Redesigning a minibinder against PTS lactose/cellobiose transporter subunit IIA

The target, subunit IIA from Bacillota: MEGIELIAFDIISNVGMAKSLAVEALRDVREGKYDEAEKKMNEASECLVKGHHAHTSLIQKEAAGEKVEFSLIIMHAEDQMMAAETIKSLIEEMIEMFKQLNDK

The starting binder: SEIKKPAKKLKKIIKPLIKQQEIFKEIIKKHGKDFSESLRKFMDKQFKEQIEILEYLDDVLKEVIKNQ

The predicted pose of the binder on its target:
């Protein structure tokens, strides 16, 4: 796996973990398991940070004068990173909705 | 109820995201023929899982709206 592909893989796997943790947190809230959900959402945030750090390495390569060639796998990694941020935000809003529903 | 209106707003956000992901999946499929088989399978898996997550969220919100 080449250097750019390795960076893209690192982004995709970290943000994929974040998405999985956020979905499980939503399921925890629907079952009334609020402490478990909060822990998973914090872990999801940590995974997103790791994805952003891997992405930053591409920006640093270009700023240092390295030629960063555009590729479909980098585009895929960027897309998956932004999607994971969006999904986590949607789940955060849904968690608050279910807390309100469960408070009945 | 006061939950129904926010749930409808969130659903309106999800639907275009699913369409966007399907378009990106097709772009990768058409233009990624030089990728290794394992890399293609990995990328396809990520799109499929993401669309499944978005569909799950949409279904959950649909159920909330129906029951309110």
């Amino acid at each position: 796996m080449e250097g750019i592909e390795l960076i893209a893989f690192d982004i995709i796997s970290n943000v994929g973990m974040a998405k999985s943790l956020a979905v499980e947190a939503l399921r925890d809230v629907r079952e009334g398991k609020y402490d478990e959900a909060e822990k998973k959402m914090n872990e999801a945030s940590e995974c997103l940070v790791k994805g952003h750090h891997a992405h930053t390495s591409l920006i640093q390569k270009e700023a240092a004068g390295e030629k960063v060639e555009f590729s479909l796998i980098i585009m895929h990694a960027e897309d998956q990173m932004m999607a994971a941020e969006t999904i986590k935000s949607l789940i955060e809003e849904m968690i608050e909705m279910f807390k309100q529903l469960n408070d009945k | 109820s006061e939950i129904k209106k926010p749930a409808k707003k969130l659903k309106k956000i999800i639907k275009p995201l699913i369409k966007q992901q399907e378009i990106f999946k097709e772009i990768i499929k058409k233009h990624g023929k030089d990728f290794s088989e394992s890399l293609r399978k990995f990328m396809d898996k990520q799109f499929k899982e993401q669309i499944e997550i978005l569909e799950y969220l949409d279904d959950v919100l649909k159920e909330v709206i129906k029951n309110q």

All structures and binding effects here are computed, and only experiments could confirm them.

What happens when the starting binder, our first baseline, receives p.Ile13Val, p.Leu54Ile and p.Tyr56Gln? Predicted binding is essentially unchanged, so the baseline stays. Val13 leaves target Leu90 and only grazes Thr86, while Ile54 keeps the contact with target Ile87. Gln56 gives up the tyrosine's hydrogen bond to target Arg30 and most of its contact with Val23. Lost contacts need not mean a worse prediction.

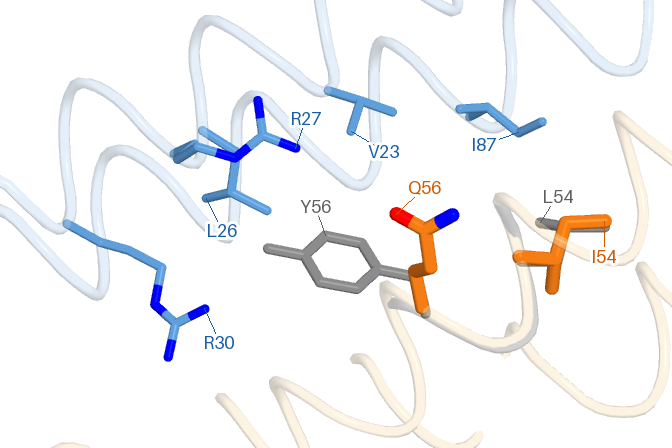
Binder p.Tyr56Gln and p.Leu54Ile near target Val23, Arg30 and Ile87, with old side chains gray, new ones orange and target residues blue. Throughout, dashed lines are the polar contacts of just the one model drawn; the description keeps to bonds found in a majority of the models.

What if p.Ile13Val comes with p.Ile3Val and p.Val64Met? Predicted binding is improved, and this mutant becomes the baseline. In the first helix, Val3 keeps target Met97 and Leu101 but loses Gln100, and Val13 has no steady partner. In the second, Met64 retains target Phe98 and trades Leu101 for Met97. A flexible methionine may suit this hydrophobic patch, but the three contributions cannot be separated.

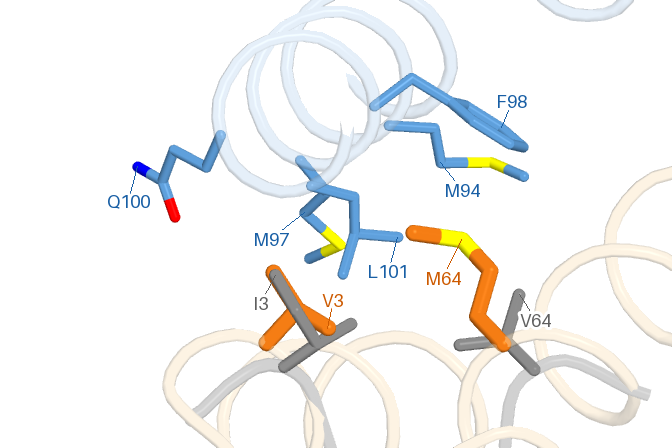
Binder p.Ile3Val and p.Val64Met beside target Met97, Phe98 and Leu101.

How does the second helix take p.Phe47Tyr, p.Leu57Phe and p.Val60Phe? Predicted binding is reduced, and all three are discarded. Tyr47 adds hydrogen bonds to target His76 and Asp79, and both new phenylalanines reach target Leu26 while keeping their old partners. Yet binder Gln21 loses its hydrogen bonds to target Asp79 and Gln80. Perhaps the extra bulk disturbs how the helices sit.

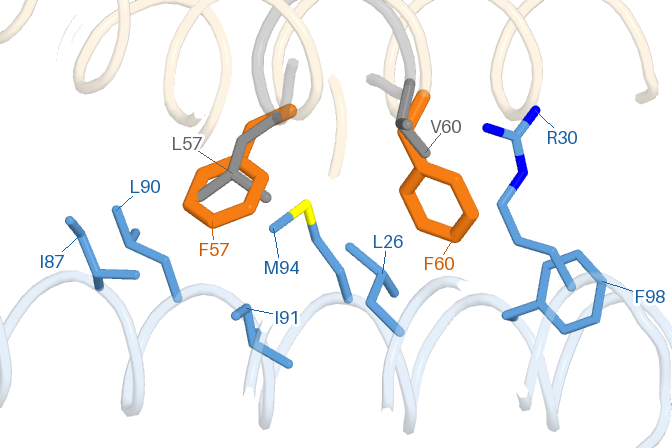
Binder p.Leu57Phe and p.Val60Phe among target Leu26, Ile91, Met94 and Phe98.

What does p.Gln46Asn do on its own? It improves predicted binding and sets a new baseline. The glutamine, in the second helix, lay against target Ile12; asparagine, one methylene shorter, hydrogen-bonds to target His76 instead. The likely benefit is a polar group placed beside a polar partner. Binder Ile28 and Met43 also pick up target Leu72.

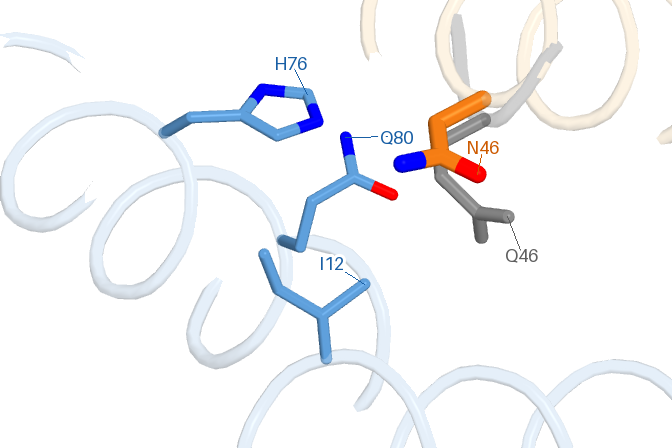
Binder p.Gln46Asn with target Ile12, His76 and Gln80.

Now suppose we make p.Phe24Glu, p.Asn46Leu and p.Phe47Trp together: what follows? Predicted binding is reduced, so the baseline holds. Glu24 puts a negative charge beside target Asp79, where a neutral ring had rested. Leu46 exchanges the hydrogen bond to target His76 for contact with Ile12, and Trp47 loses His76 without finding another steady partner. Any of these could contribute.

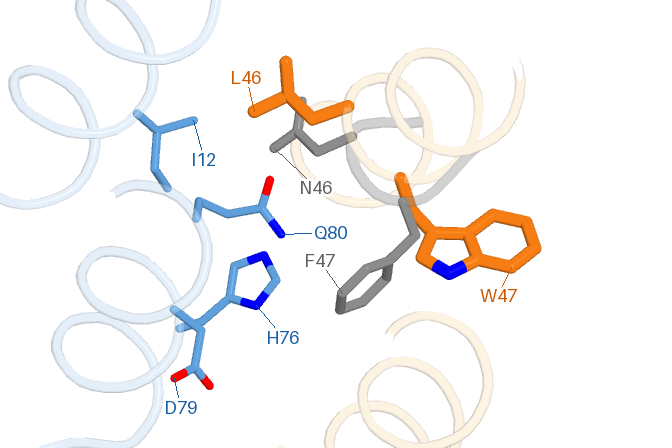
Binder p.Asn46Leu and p.Phe47Trp near target Ile12, His76 and Asp79.

What about p.Ala7Tyr, p.Phe35Tyr and p.Met43Glu? This mutant's predicted binding is greatly reduced, and it is dropped. Tyr7 hydrogen-bonds to the backbone of target Met97, which alanine only brushed. Tyr35, in the loop, leaves target Leu72 for Ile73 and bonds to its backbone. Glu43 also leaves Leu72 and bonds to target His76, while binder Asn46 loses its own bond there. Burying a carboxylate beside hydrophobic residues may cost more than the new bonds repay.

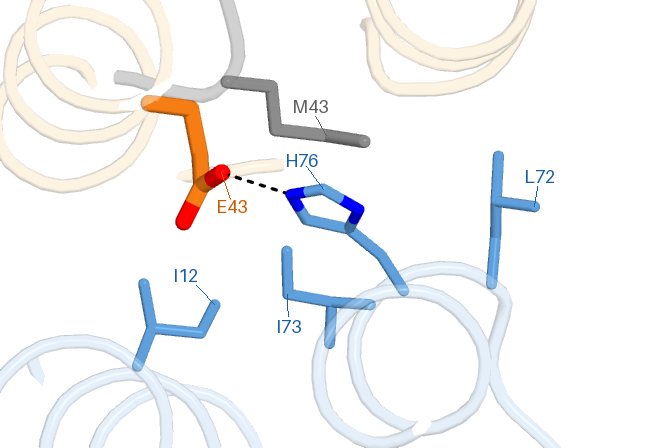
Binder p.Met43Glu beside target Leu72, Ile73 and His76.

How do p.Met43Ile and p.Asn46His fare? Predicted binding is sharply reduced, and neither is kept. Ile43 still meets target His76 but shifts from Leu72 to Ile73. His46 lies against target Ile12 and lacks the asparagine's bond to His76. A branched isoleucine may fit less well than a pliable methionine, although this pair cannot tell us which substitution matters more.

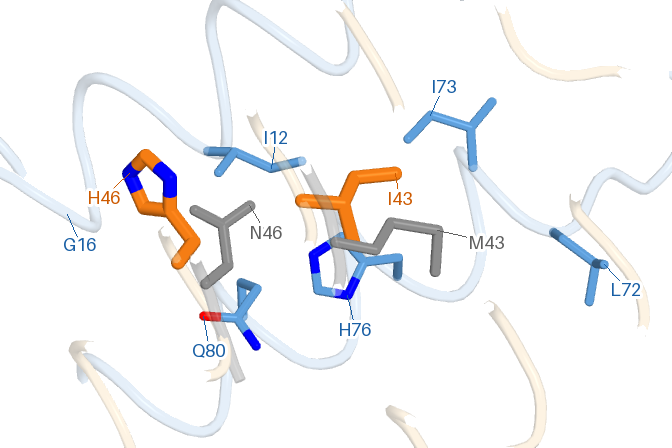
Binder p.Asn46His and p.Met43Ile near target Ile12, Leu72, Ile73 and His76.

What comes of pairing p.Val3Tyr with p.Leu54Lys? Predicted binding is again greatly reduced, leaving the baseline in place. Val3 had touched target Met97 and Leu101, and Leu54 target Ile87, but the mutant cannot be placed on the target with confidence, so there are no new contacts to read. A charge facing Ile87 or a large ring at position 3 could be responsible.

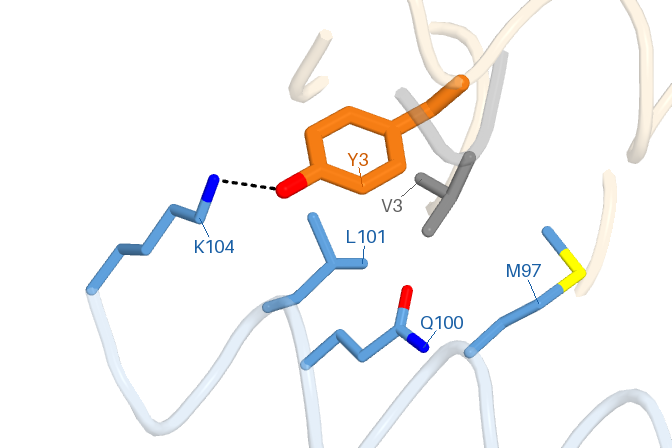
Binder p.Val3Tyr with target Met97, Gln100, Leu101 and Lys104.

What is the effect of p.Ile53Val, in the second helix? Predicted binding is about the same, and the isoleucine stays. Valine reaches the same target residues, Lys19, Val23 and Ile87, so the missing carbon appears dispensable.

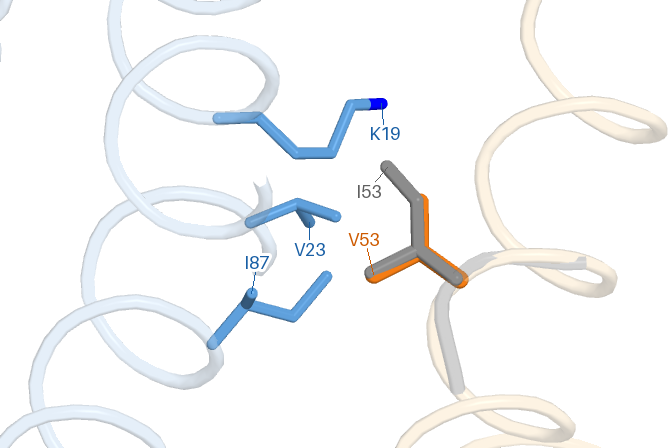
Binder p.Ile53Val against target Lys19, Val23 and Ile87.

And p.Leu10Met, in the first helix? It leaves predicted binding effectively unchanged and is not adopted. The leucine touched target Met97, and methionine extends to Leu90 and Glu93 as well. Either hydrophobic side chain seems adequate.

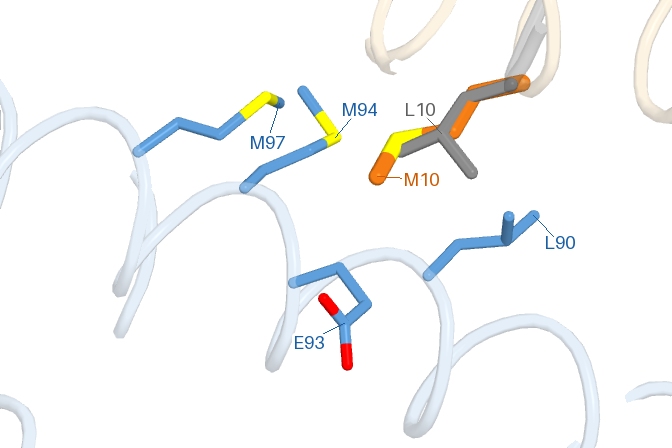
Binder p.Leu10Met near target Leu90, Glu93 and Met97.

What should we expect from p.Ala7Val, p.Ile28Leu and p.Leu61Val? Predicted binding is greatly reduced, so the baseline stands. Val7 presses on target Met97, which binder Val3 loses. Leu28 only skims target Leu72, where isoleucine sat firmly, and Val61 keeps target Met94. Packing may have loosened at both ends of the interface, but such modest changes do not fully explain so large a drop.

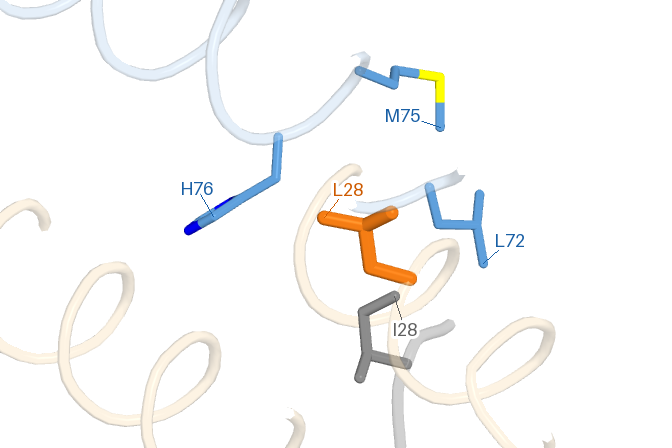
Binder p.Ile28Leu beside target Leu72, Met75 and His76.

Where do p.Gln20Arg, p.Phe47His and p.Met64Ile take us? Predicted binding is improved, and all three enter the baseline. Gln20 had no steady partner, whereas Arg20 forms a salt bridge with target Asp79. His47 keeps a ring against target His76 and adds a hydrogen bond to it. Ile64 holds target Phe98 but releases Met97. A better match to the target's polar center is a plausible reason, though no substitution is tested alone.

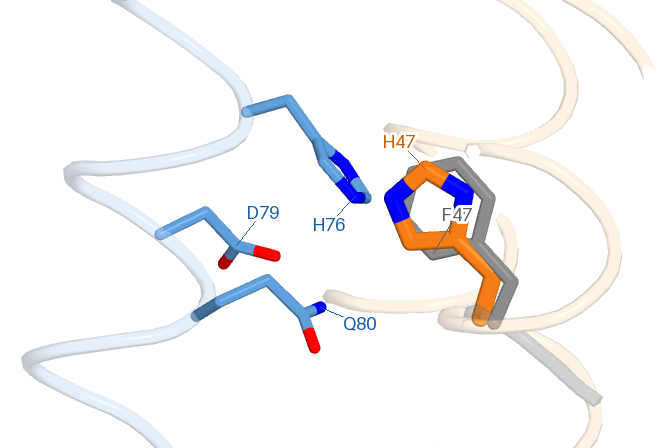
Binder p.Phe47His with target His76, Asp79 and Gln80.

How does the first helix respond to p.Phe24Met, p.Ile27Phe and p.Ile28Phe? Predicted binding hardly moves, and the baseline is retained. Met24 keeps target Asp79 but loses Met75. Phe27 adds target Leu72 to its Met75 contact, and Phe28 spreads from Leu72 onto Met75 and His76. Binder His47, meanwhile, loses its hydrogen bond to target His76, so gains and losses may cancel.

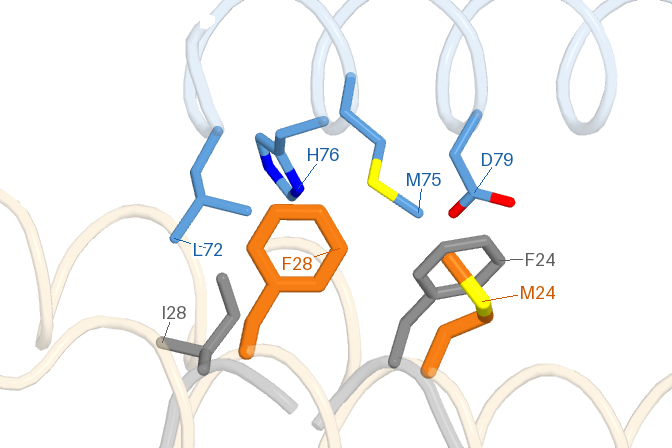
Binder p.Ile28Phe and p.Phe24Met near target Leu72, Met75, His76 and Asp79.

What does p.Glu49Asp change? Predicted binding is practically unchanged, and the glutamate remains. Neither side chain steadily touches the target from this spot in the second helix, and the charge is the same.

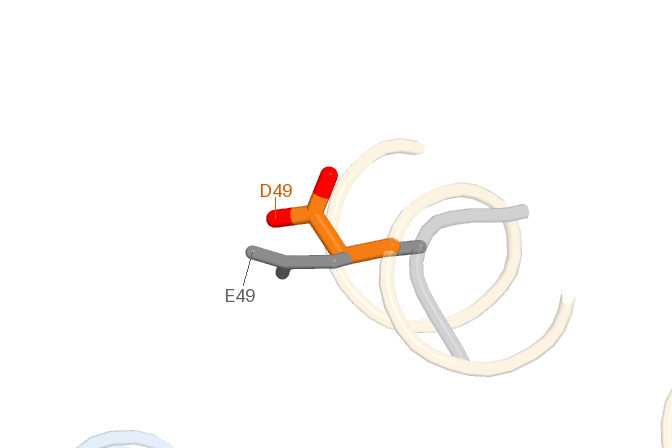
Binder p.Glu49Asp, with no target residue close enough to be drawn.

What about p.Ile28Phe by itself? Predicted binding stays about level, so Ile28 is kept. The ring adds target Ile73 and His76 to the isoleucine's Leu72 contact, but binder Phe35 loses Leu72. There seems to be room here for a ring, with no net reward.

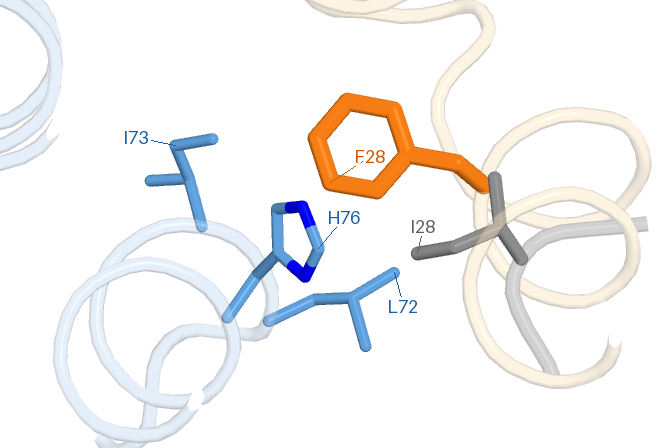
Binder p.Ile28Phe against target Leu72, Ile73 and His76.

How do p.Gln21Asn, p.Phe24Met and p.Asn46His behave together? Predicted binding is essentially unchanged, and none is carried forward. The shorter Asn21 loses the hydrogen bond to target Asp79, and Met24 trades target Met75 for His76. His46 gives up target His76 but bonds to Lys19 and Gln80, which may compensate. Histidine at 46, earlier part of a sharp drop, is therefore tolerated in this setting.

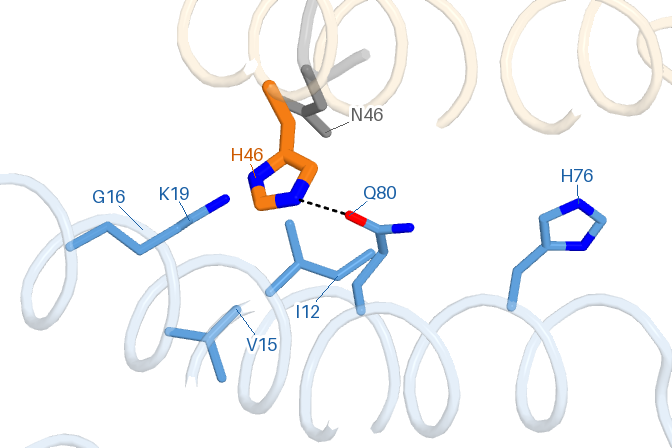
Binder p.Asn46His among target Ile12, Lys19, His76 and Gln80.

What results from p.Pro6Glu with p.Gln50Asn? Predicted binding is improved, making this mutant the baseline. Asn50 gives up target Ala83, keeps Ile87 and the hydrogen bond to Lys19, and adds a bond to Gln80. Glu6, like the proline, only grazes target Met97, but removing a proline could steady the first helix. Either substitution, or both, may account for the gain.

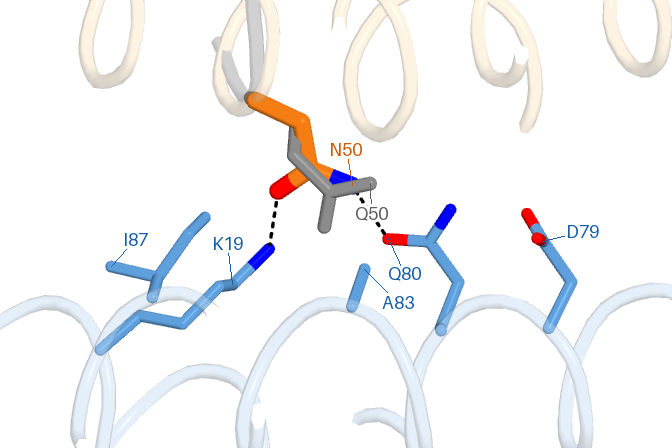
Binder p.Gln50Asn near target Lys19, Gln80, Ala83 and Ile87.

What does p.Gln68Ala do at the binder's C-terminus? Predicted binding is much the same, and the glutamine stays. Alanine loses most of the contact with target Leu101, suggesting that this contact matters little.

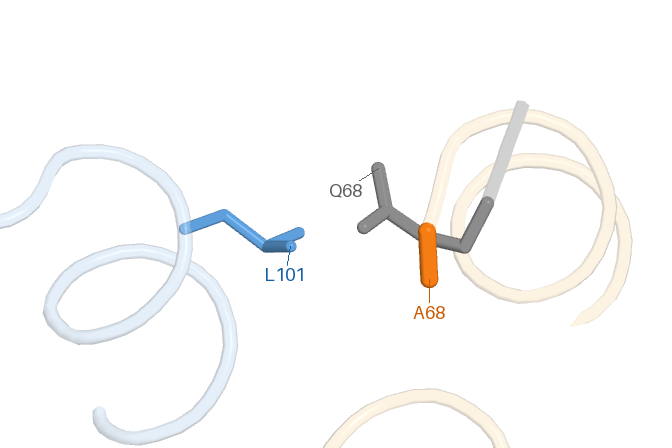
Binder p.Gln68Ala beside target Leu101.

The best design overall carries p.Ile3Val, p.Pro6Glu, p.Ile13Val, p.Gln20Arg, p.Gln46Asn, p.Phe47His, p.Gln50Asn and p.Val64Ile. Its predicted binding is greatly improved over the start, and its interface is modelled with confidence.

Its sequence: SEVKKEAKKLKKVIKPLIKRQEIFKEIIKKHGKDFSESLRKFMDKNHKENIEILEYLDDVLKEIIKNQ

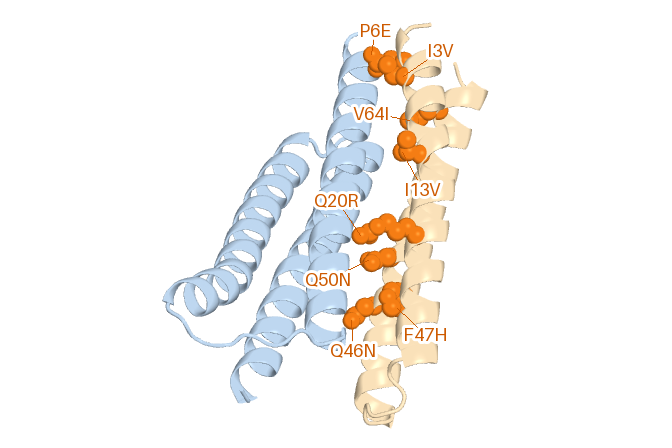
The final complex, with the target pale blue, the binder pale orange and side chains that differ from the start as orange spheres.

So what does this target want from a binder? The predictions favor two helices that present polar side chains at the center and hydrophobic ones on either side. At the center, they favor binder Asn46 beside target His76, the only gain traced to a single substitution. Around it, Arg20 pairs with target Asp79, Gln21 bonds to Asp79 and Gln80, His47 rests on His76, and Asn50 bonds to Lys19 and Gln80.

On one side, binder Phe24, Ile27, Ile28, Phe35, Leu39, Phe42 and Met43 cover target Phe9, Ile12, Leu72, Ile73 and Met75. On the other, aliphatic side chains at binder positions 3, 10, 53, 54, 57, 60, 61 and 64 cover target Val23, Ile87, Leu90, Ile91, Met94, Met97, Phe98 and Leu101, with binder Tyr56 and Glu63 engaging target Arg30. Positions 10, 28, 49, 53 and 68 each tolerate the single substitution tried.

The cautions all come from combined substitutions, so they are tentative. The predictions disfavor an acid facing target Asp79, charges at binder positions 43 and 54, larger rings at 47, and aromatic bulk at 3, 7, 57 and 60. They favor keeping Met43, and choosing side chains for fit and complementary chemistry over simply adding contacts.